# Shaping a nanobody against Protein YffB

The surface of Protein YffB that this nanobody covers is mostly helical, a patch of alanines and leucines bordered by lysines and aspartates. All three of the binder's complementarity-determining regions (CDRs) reach it, along with part of the framework.

Target sequence: MTITMYGITNCDTIKKARAWLESHDVAYRFHDYRVEGLEADRLDGWSSKVGWEILLNKSSTTFRGLSDTDRLSLDETKAKALMLAKPTMIKRPVLDLGDRILVGFKPDVYQQAVGGLK

Starting nanobody: QLQLVESGGGLVQPGGSLRLSCEASGFTFSRNFMGWYRQAPGKQRELVAFILSGGPIFYADSVKGRFTISRDNAKNTVYLQMNSLRPEDTAIYYCAAIGVLNRRVGRYWGKGTPVTVSS

The two are predicted to dock like this:
């Protein structure tokens, strides 16, 4: 099982999450959306595990630029399409553990999920 | 049957303009989630512009102020007006639709229309 962190490298939260994993000797691969893109099946898998509402970054510039009509009619279909078109609309980091994912970074959540892994 | 048909590409001199068109047929979920990508030789396909029912929501930094995405819902057509063209804009331009079918998200492509910007 390979642990993969998804995000973009110039994000402060990503830097904190990576530093946490490295200081706790947790092996992981980093997937940068801008370099490697995002596969539709990956996004579908995440959405089935945590739901689109958890994944969607409503604070993003792209999301805040949507019309009122587009925001009010937001549903799973629109959210998945937006996130696939612009992966920066996905909350970051996403830490993919294989059988589950963690969205966002909180040290106590990381400790509980991967603190015993080597 | 899902179809995206691009037109309007060609050879143009630097500083010139082209208008690309993409007619969509065979799916209603795609009419709200359409855009343009481009692929230059030896490079990965990149998102150029994207439009929802409420209007454009994205332009690549390299094209801001020069390209305009628009749509005509009555014709199921999306346009890319490309002004002040540069040699770096040379690429195959692909119309794209993003949709969800049977709860699975997908990105669907046209065949592409080549654009060459050269003296």
């Amino acid at each position: 099982m390979t642990i993969t962190m998804y995000g973009i490298t110039n994000c402060d939260t990503i830097k904190k999450a990576r530093a946490w994993l490295e200081s706790h000797d947790v092996a992981y691969r980093f997937h940068d959306y801008r370099v490697e893109g995002l596969e539709a099946d990956r996004l579908d898998g995440w959405s089935s595990k945590v739901g689109w509402e958890i994944l969607l970054n409503k604070s993003s510039t792209t999301f805040r630029g949507l019309s009122d009509t587009d925001r009010l009619s937001l549903d799973e279909t629109k959210a998945k399409a937006l996130m696939l078109a612009k992966p920066t609309m996905i909350k970051r980091p996403v830490l993919d553990l294989g059988d589950r994912i963690l969205v966002g970074f909180k040290p106590d959540v990381y400790q509980q999920a991967v603190g015993g892994l080597k | 049957q899902l179809q995206l048909v691009e037109s309007g590409g060609g050879l143009v001199q630097p500083g010139g303009s082209l208008r690309l068109s993409c007619e969509a047929s065979g799916f209603t979920f795609s009419r709200n989630f359409m855009g343009w990508y481009r692929q230059a030789p030896g490079k990965q396909r990149e998102l150029v512009a994207f439009i929802l029912s409420g209007g454009p929501i994205f332009y690549a930094d390299s094209v801001k102020g020069r390209f305009t995405i628009s749509r005509d819902n009555a014709k199921n057509t999306v346009y890319l007006q490309m002004n002040s063209l540069r040699p770096e804009d040379t690429a195959i331009y692909y119309c794209a639709a993003i949709g969800v079918l049977n709860r699975r998200v997908g990105r669907y492509w046209g065949k592409g229309t080549p654009v060459t910007v050269s003296s």

Every structure and binding outcome here is computed by a prediction model, and none is measured. Residues are numbered sequentially along each chain, not by an antibody scheme. Each trial mutates the parent, the best binder so far, and its mutations carry forward only if the variant improves on that parent.

Trial 1. Is binding to the target diminished in the S53D, V105L variant? Prediction: no, it is about the same. In CDR2, Ser53's hydrogen bond to target Asp70 gives way to a salt bridge from Asp53 to target Lys78. In CDR3, Leu105 keeps valine's contacts with target Ala40, Lys80 and Leu84 and its backbone hydrogen bond to Asp44, while also reaching Leu43.

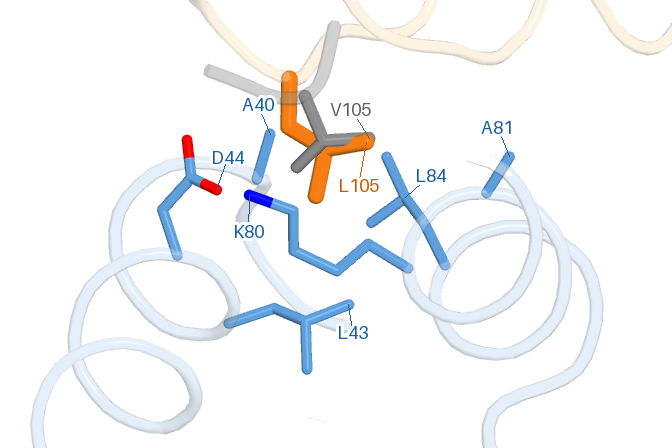
V105L is shown with the old side chain gray, the new one orange, and target residues including Leu43 and Leu84 blue. Only one of the repeated predictions is pictured each time, with dashes for its possible hydrogen bonds; some don't hold up in repeat predictions, and the text doesn't count them.

Trial 2. Do G54L, R103K and R104W hurt binding? Prediction: yes, severely. In the parent, Gly54 and Arg103 make backbone hydrogen bonds to target Asp70 and Lys80, and Arg104 pairs with target Asp41. The variant cannot be placed reliably, so added bulk and lost charge are only possible explanations.

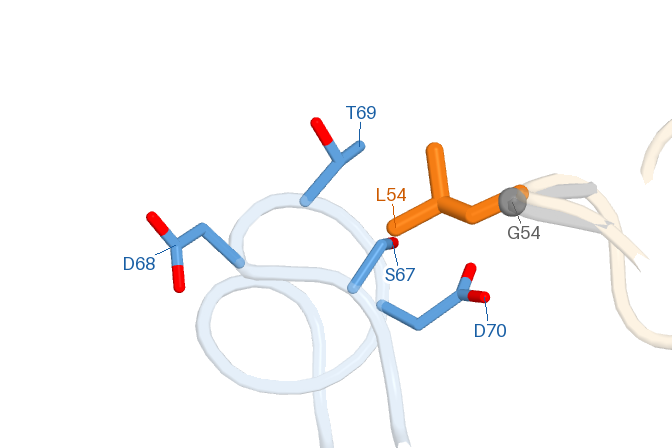
G54L is laid onto the parent's pose, beside target residues Ser67 to Asp70.

Trial 3. Does the F33Y, R104G, R107Y variant gain or lose affinity? Prediction: it loses affinity. The parent's Phe33, in CDR1, rests against target Lys78, Ala81 and Leu82, while its two arginines engage target Asp41 and Leu84. The mutations add a hydroxyl at a greasy contact and remove positive charge, but no dependable complex shows which matters.

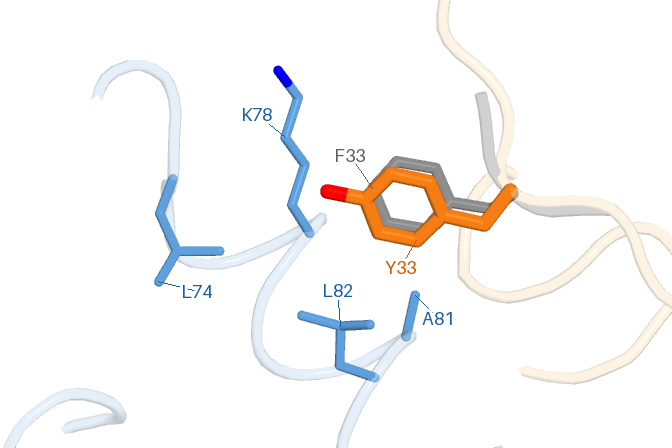
F33Y appears with target Lys78, Ala81 and Leu82.

Trial 4. What happens to affinity when S53N and V105I are introduced? Prediction: it holds roughly steady. Binder positions 53 and 54 lose their hydrogen bonds to target Asp70. Ile105 lies against target Lys80, Ala81 and Leu84 without valine's backbone bond to Asp44. These polar links seem dispensable here.

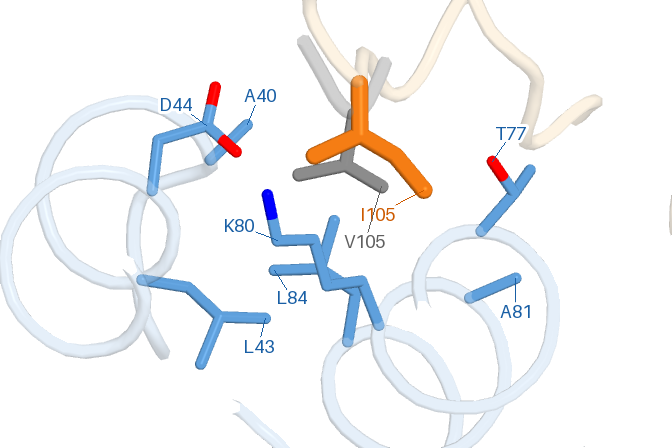
V105I sits among target Asp44, Lys80, Ala81 and Leu84.

Trial 5. Is binding diminished by I57L, G99A and V105L? Prediction: no, it is enhanced, and this variant becomes the parent. Where Ile57 in CDR2 met only target Leu66, Leu57 also reaches Thr62 and Gly65, perhaps because its branching fits better. Ala99, like the glycine, makes no lasting contact, Leu105 keeps valine's partners, and binder Val100 leaves target Thr77. No single mutation can take the credit.

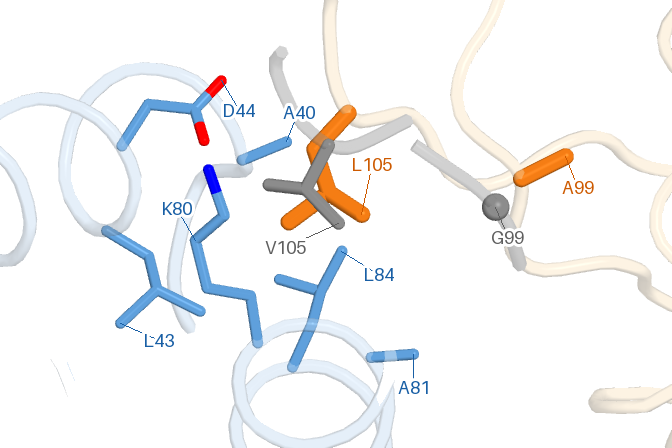
V105L and G99A are drawn with target Ala40, Lys80, Ala81 and Leu84.

Trial 6. Do G55R and F58E weaken binding? Prediction: yes, they do. In CDR2, Arg55 only grazes the target, as glycine did. Glu58 replaces a ring lying against target Lys86 with a salt bridge to it and a hydrogen bond to Thr62. However, binder Leu47, Gly54 and Leu57 lose contacts, so the new polar bonds may not repay the disturbed fit.

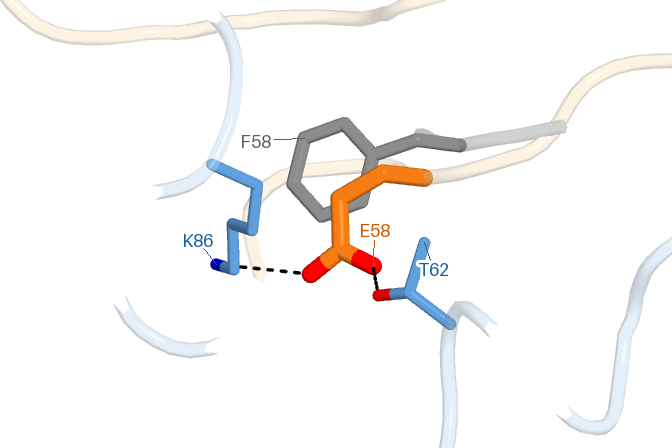
F58E is shown beside target Thr62 and Lys86.

Trial 7. Is affinity gained or lost with L57M and I98V? Prediction: some is lost. Met57 keeps target Leu66 but trades Thr62 and Gly65 for Leu82, and binder Ser53 loses its hydrogen bond. In CDR3, Val98 still meets target Ala81 and Leu84 but no longer Ala85, suggesting that the shorter side chain covers the helix less well.

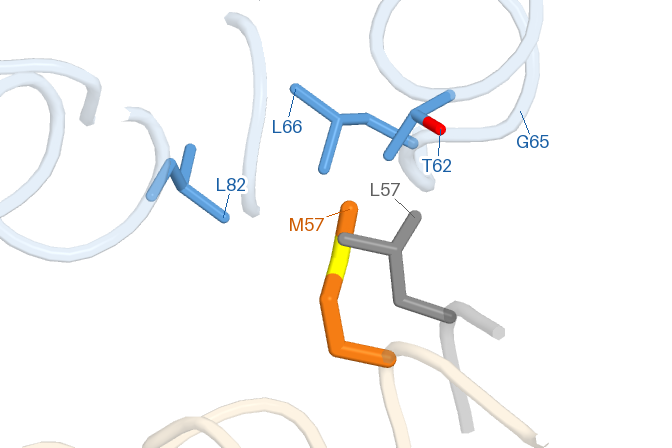
L57M appears with target Thr62, Gly65, Leu66 and Leu82.

Trial 8. How does affinity respond to I98L and G106R? Prediction: it falls. Leu98 also misses target Ala85, despite matching isoleucine in size, which hints that shape matters here. Arg106 remains at the fringe near target Ala40, though replacing a flexible CDR3 glycine could carry its own cost.

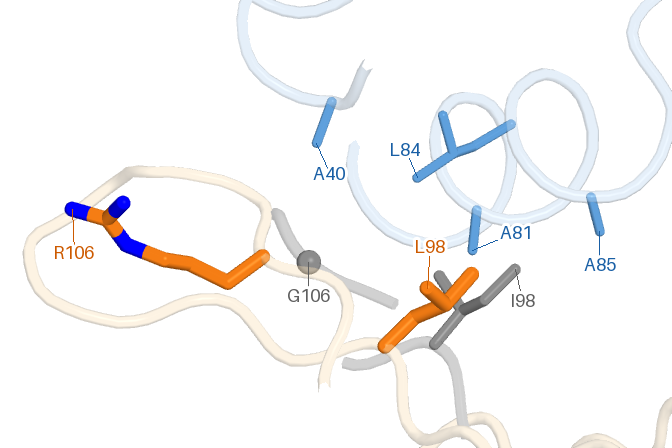
I98L and G106R are shown with target Ala40, Ala81, Leu84 and Ala85.

Trial 9. Is binding reduced in the G54D, L57I, A99G variant? Prediction: yes, it is reduced. Asp54 replaces a backbone hydrogen bond to target Asp70 with a nearby like charge. Ile57 loses leucine's hold on target Thr62, Gly65 and Leu66, and Gly99 merely brushes target Ala81. Repulsion, the two reversions or both could be responsible.

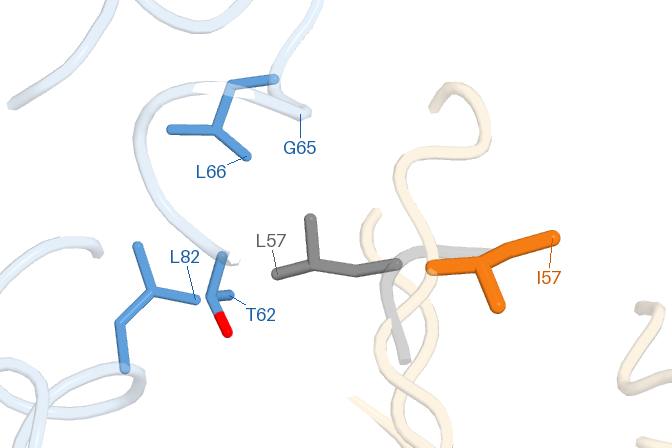
L57I is drawn near target Thr62, Gly65 and Leu66.

Trial 10. Do G55R and L105Q hurt binding? Prediction: no, it is essentially unchanged. Arg55 stays peripheral, while Gln105 gives up target Ala40, Asp44 and Leu84, keeps Lys80 and hydrogen-bonds to the Thr77 backbone. CDR2 loses its bonds to target Asp70, but framework Tyr37 gains one to the backbone of target Ala85, possibly compensating.

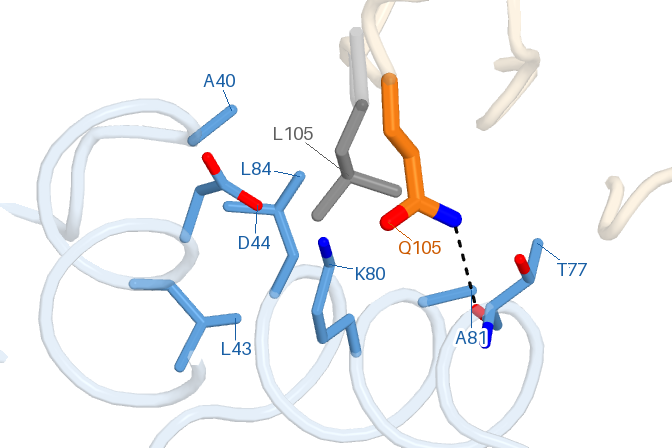
L105Q sits among target Ala40, Thr77, Lys80 and Leu84.

Trial 11. Does the L57N, L105R variant gain or lose affinity? Prediction: it loses a great deal. The parent's leucines cover separate nonpolar spots, around target Leu66 and Leu84. Making both polar plausibly weakens both contacts, and Arg105 could repel target Lys80, but the variant has no trustworthy docked structure to confirm this.

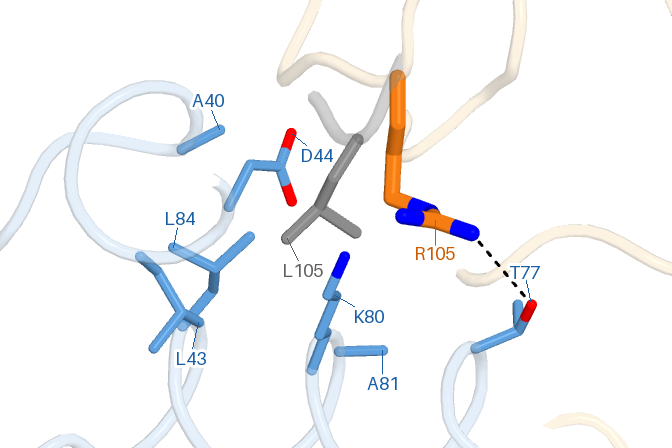
L105R appears with target Asp44, Lys80 and Leu84.

Trial 12. What happens to affinity with L101S, R103G and G106A? Prediction: it stays about level. CDR3 positions 101 and 103 have no persistent target contact before or after, and Ala106 skims target Ala40 much as glycine did. These side chains apparently contribute little in this parent.

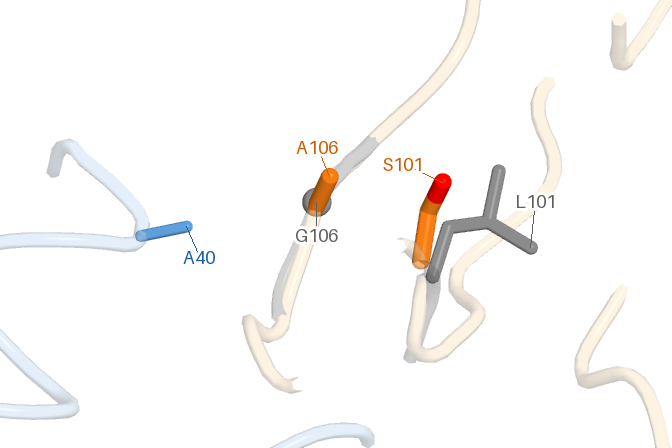
G106A and L101S are shown with target Ala40.

Trial 13. Is binding diminished by G55Y, I98Q and G106V? Prediction: yes, greatly. The parent's Ile98 covers target Ala81, Leu84 and Ala85, whose side chains offer glutamine no hydrogen-bonding partner. Two loop glycines also gain bulk, and without a credible bound arrangement the causes remain uncertain.

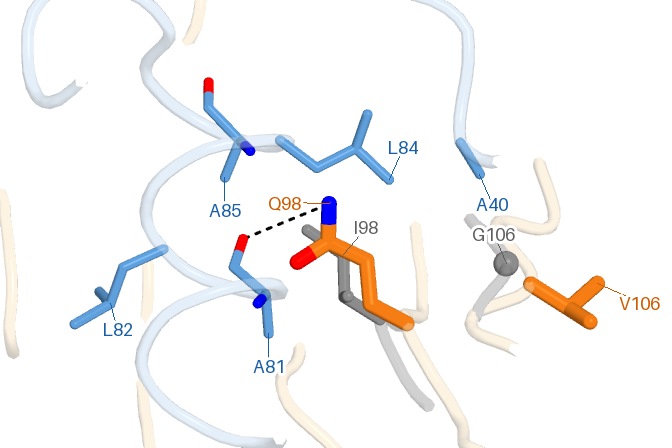
I98Q and G106V are drawn with target Ala40, Ala81, Leu84 and Ala85.

Trial 14. Do S53K, G54N and R107L harm binding? Prediction: yes, they do. Lys53 and Asn54 let go of target Asp70, and binder Leu57 shifts toward target Leu82. Arg107 both leaned on target Leu84 and hydrogen-bonded to its backbone, whereas Leu107 hardly reaches it. Arginine's length and polar tip may be what this position needs.

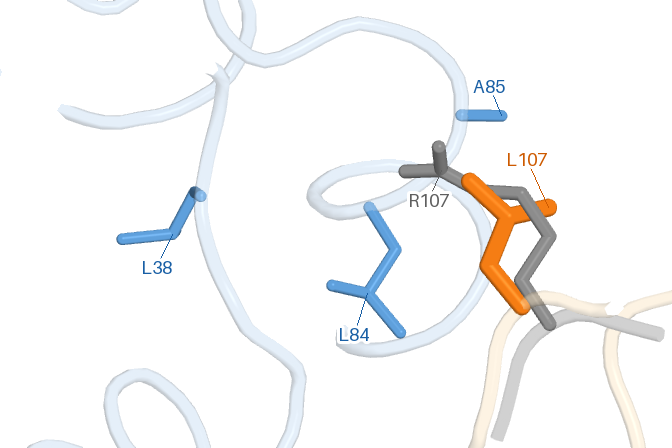
R107L appears near target Leu38, Leu84 and Ala85.

Trial 15. Is affinity gained or lost with G54D, L57V and R103G? Prediction: neither, it is about the same. Asp54 again lies near the like charge of target Asp70, but now nestles against it and Thr69. Val57 retains only target Leu66, and Gly103 replaces an unengaged arginine. Aspartate at binder position 54 therefore seems tolerable in some settings.

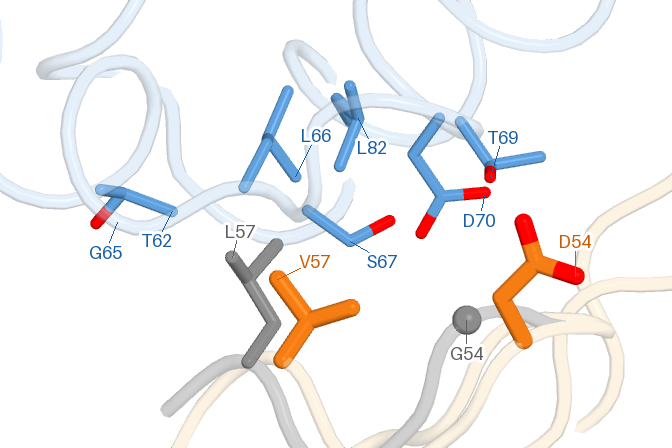
L57V and G54D are shown with target Leu66, Thr69 and Asp70.

Trial 16. What do F33M, F58M and I98T do to affinity? Prediction: it falls sharply. The binder gives up rings that lay against target Lys78, Ala81, Leu82 and Lys86, and its Ile98 becomes smaller and more polar. No convincing complex emerges, so the loss of hydrophobic coverage is an inferred cause.

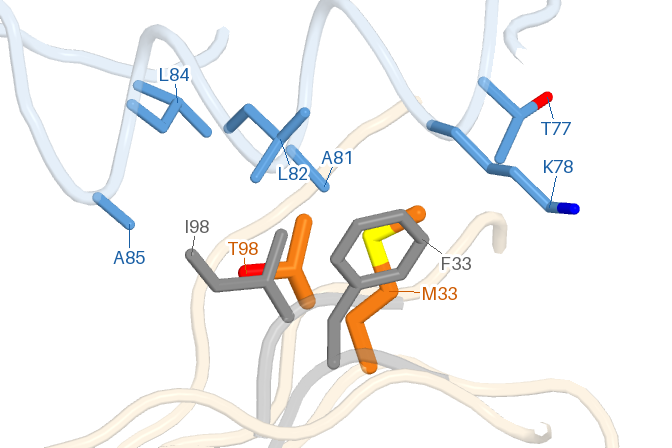
F33M and I98T are drawn with target Lys78, Ala81, Leu82 and Ala85.

Trial 17. Is binding diminished in the G55P, G106A variant? Prediction: no, it is greatly enhanced, and this variant becomes the parent. Direct contacts do not explain it: both glycines were marginal, Pro55 has no stable partner and Ala106 only brushes target Ala40. Elsewhere, binder Phe33 gains target Thr77, framework Tyr37 bonds to the backbone of target Ala85, and framework Gln44 meets target Arg34, while binder residues 52 to 54 release target Asp70. Stiffer loops may seat the nanobody differently. G106A brings no gain alongside other mutations in trial 12, but P55 is never tested without it.

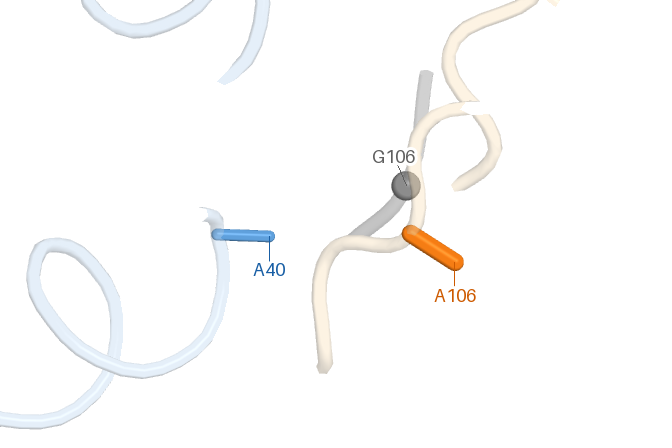
G106A is shown beside target Ala40.

Trial 18. Do V100L and R104S hurt binding? Prediction: yes, they weaken it. Leu100 meets target Thr77 as valine did, and Ser104, like the arginine, scarcely touches target Asp44. Binder Leu105 loses target Leu43, however, so the cost may come from a shift in CDR3.

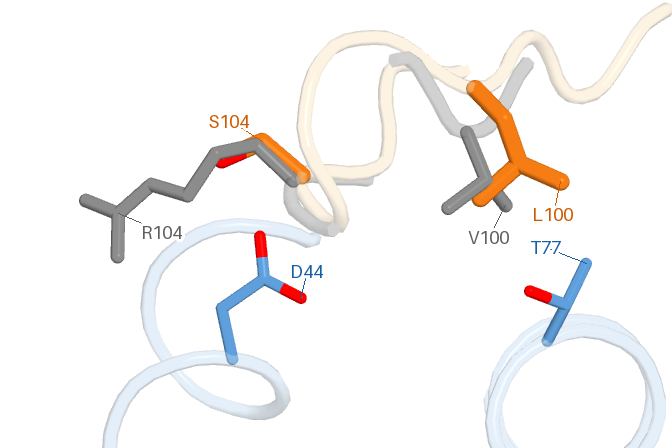
V100L and R104S appear with target Asp44 and Thr77.

Trial 19. Does the F33K, F50L variant gain or lose affinity? Prediction: it loses heavily. The parent's Phe33 covers target Thr77, Lys78 and Ala81, and its CDR2 Phe50 covers target Ala81, Leu82 and Ala85. The variant's placement is unresolved, but a positive charge near target Lys78 and a smaller side chain over the helix are both plausible liabilities.

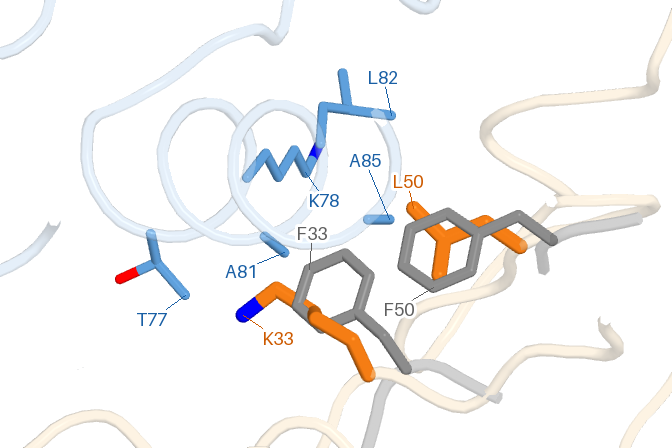
F33K and F50L are drawn with target Lys78, Ala81, Leu82 and Ala85.

The best design comes from trial 17. It carries G55P, I57L, G99A, V105L and G106A, and is predicted to bind far better than the start, with a confidently modelled interface.

Final sequence: QLQLVESGGGLVQPGGSLRLSCEASGFTFSRNFMGWYRQAPGKQRELVAFILSGPPLFYADSVKGRFTISRDNAKNTVYLQMNSLRPEDTAIYYCAAIAVLNRRLARYWGKGTPVTVSS

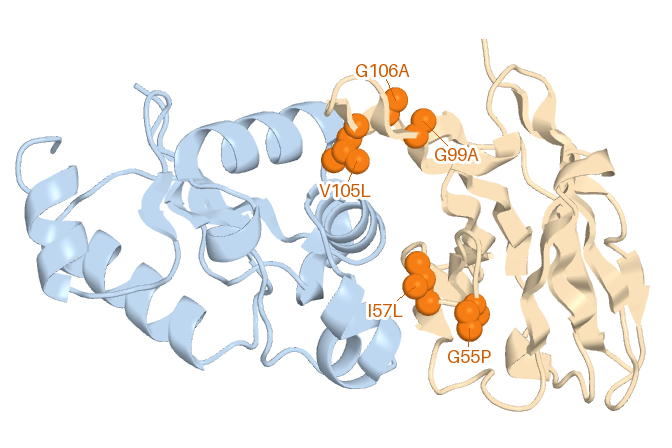
The final complex shows the target in pale blue, the binder in pale orange and the side chains that differ from the start as orange spheres.

The predictions favor a hydrophobic cover over target Ala81, Leu82, Leu84 and Ala85, supplied by the binder's aromatic Phe33 and Phe50 and its branched Ile98. Around this core, they favor Leu57 against target Asp70 and Leu82, Phe58 against target Thr62 and Lys86, and Arg107 bonding to the backbones of target Leu38 and Leu84. Binder Leu105 fits between target Leu43, Lys80 and Leu84, although valine, isoleucine and glutamine all appear there in tolerated combinations. Framework Tyr37 and Gln44 extend the interface, and the binder's Pro55 and Ala106 are favored as a pair, perhaps for loop shape.

The predictions disfavor combinations that strip the binder's aromatic rings, replace Ile98 or Arg107, or make positions 57 and 105 polar together. Because every trial changes several residues, these preferences are inferences. Hydrogen bonds to target Asp70 appear optional, and a new salt bridge does not by itself improve predicted binding.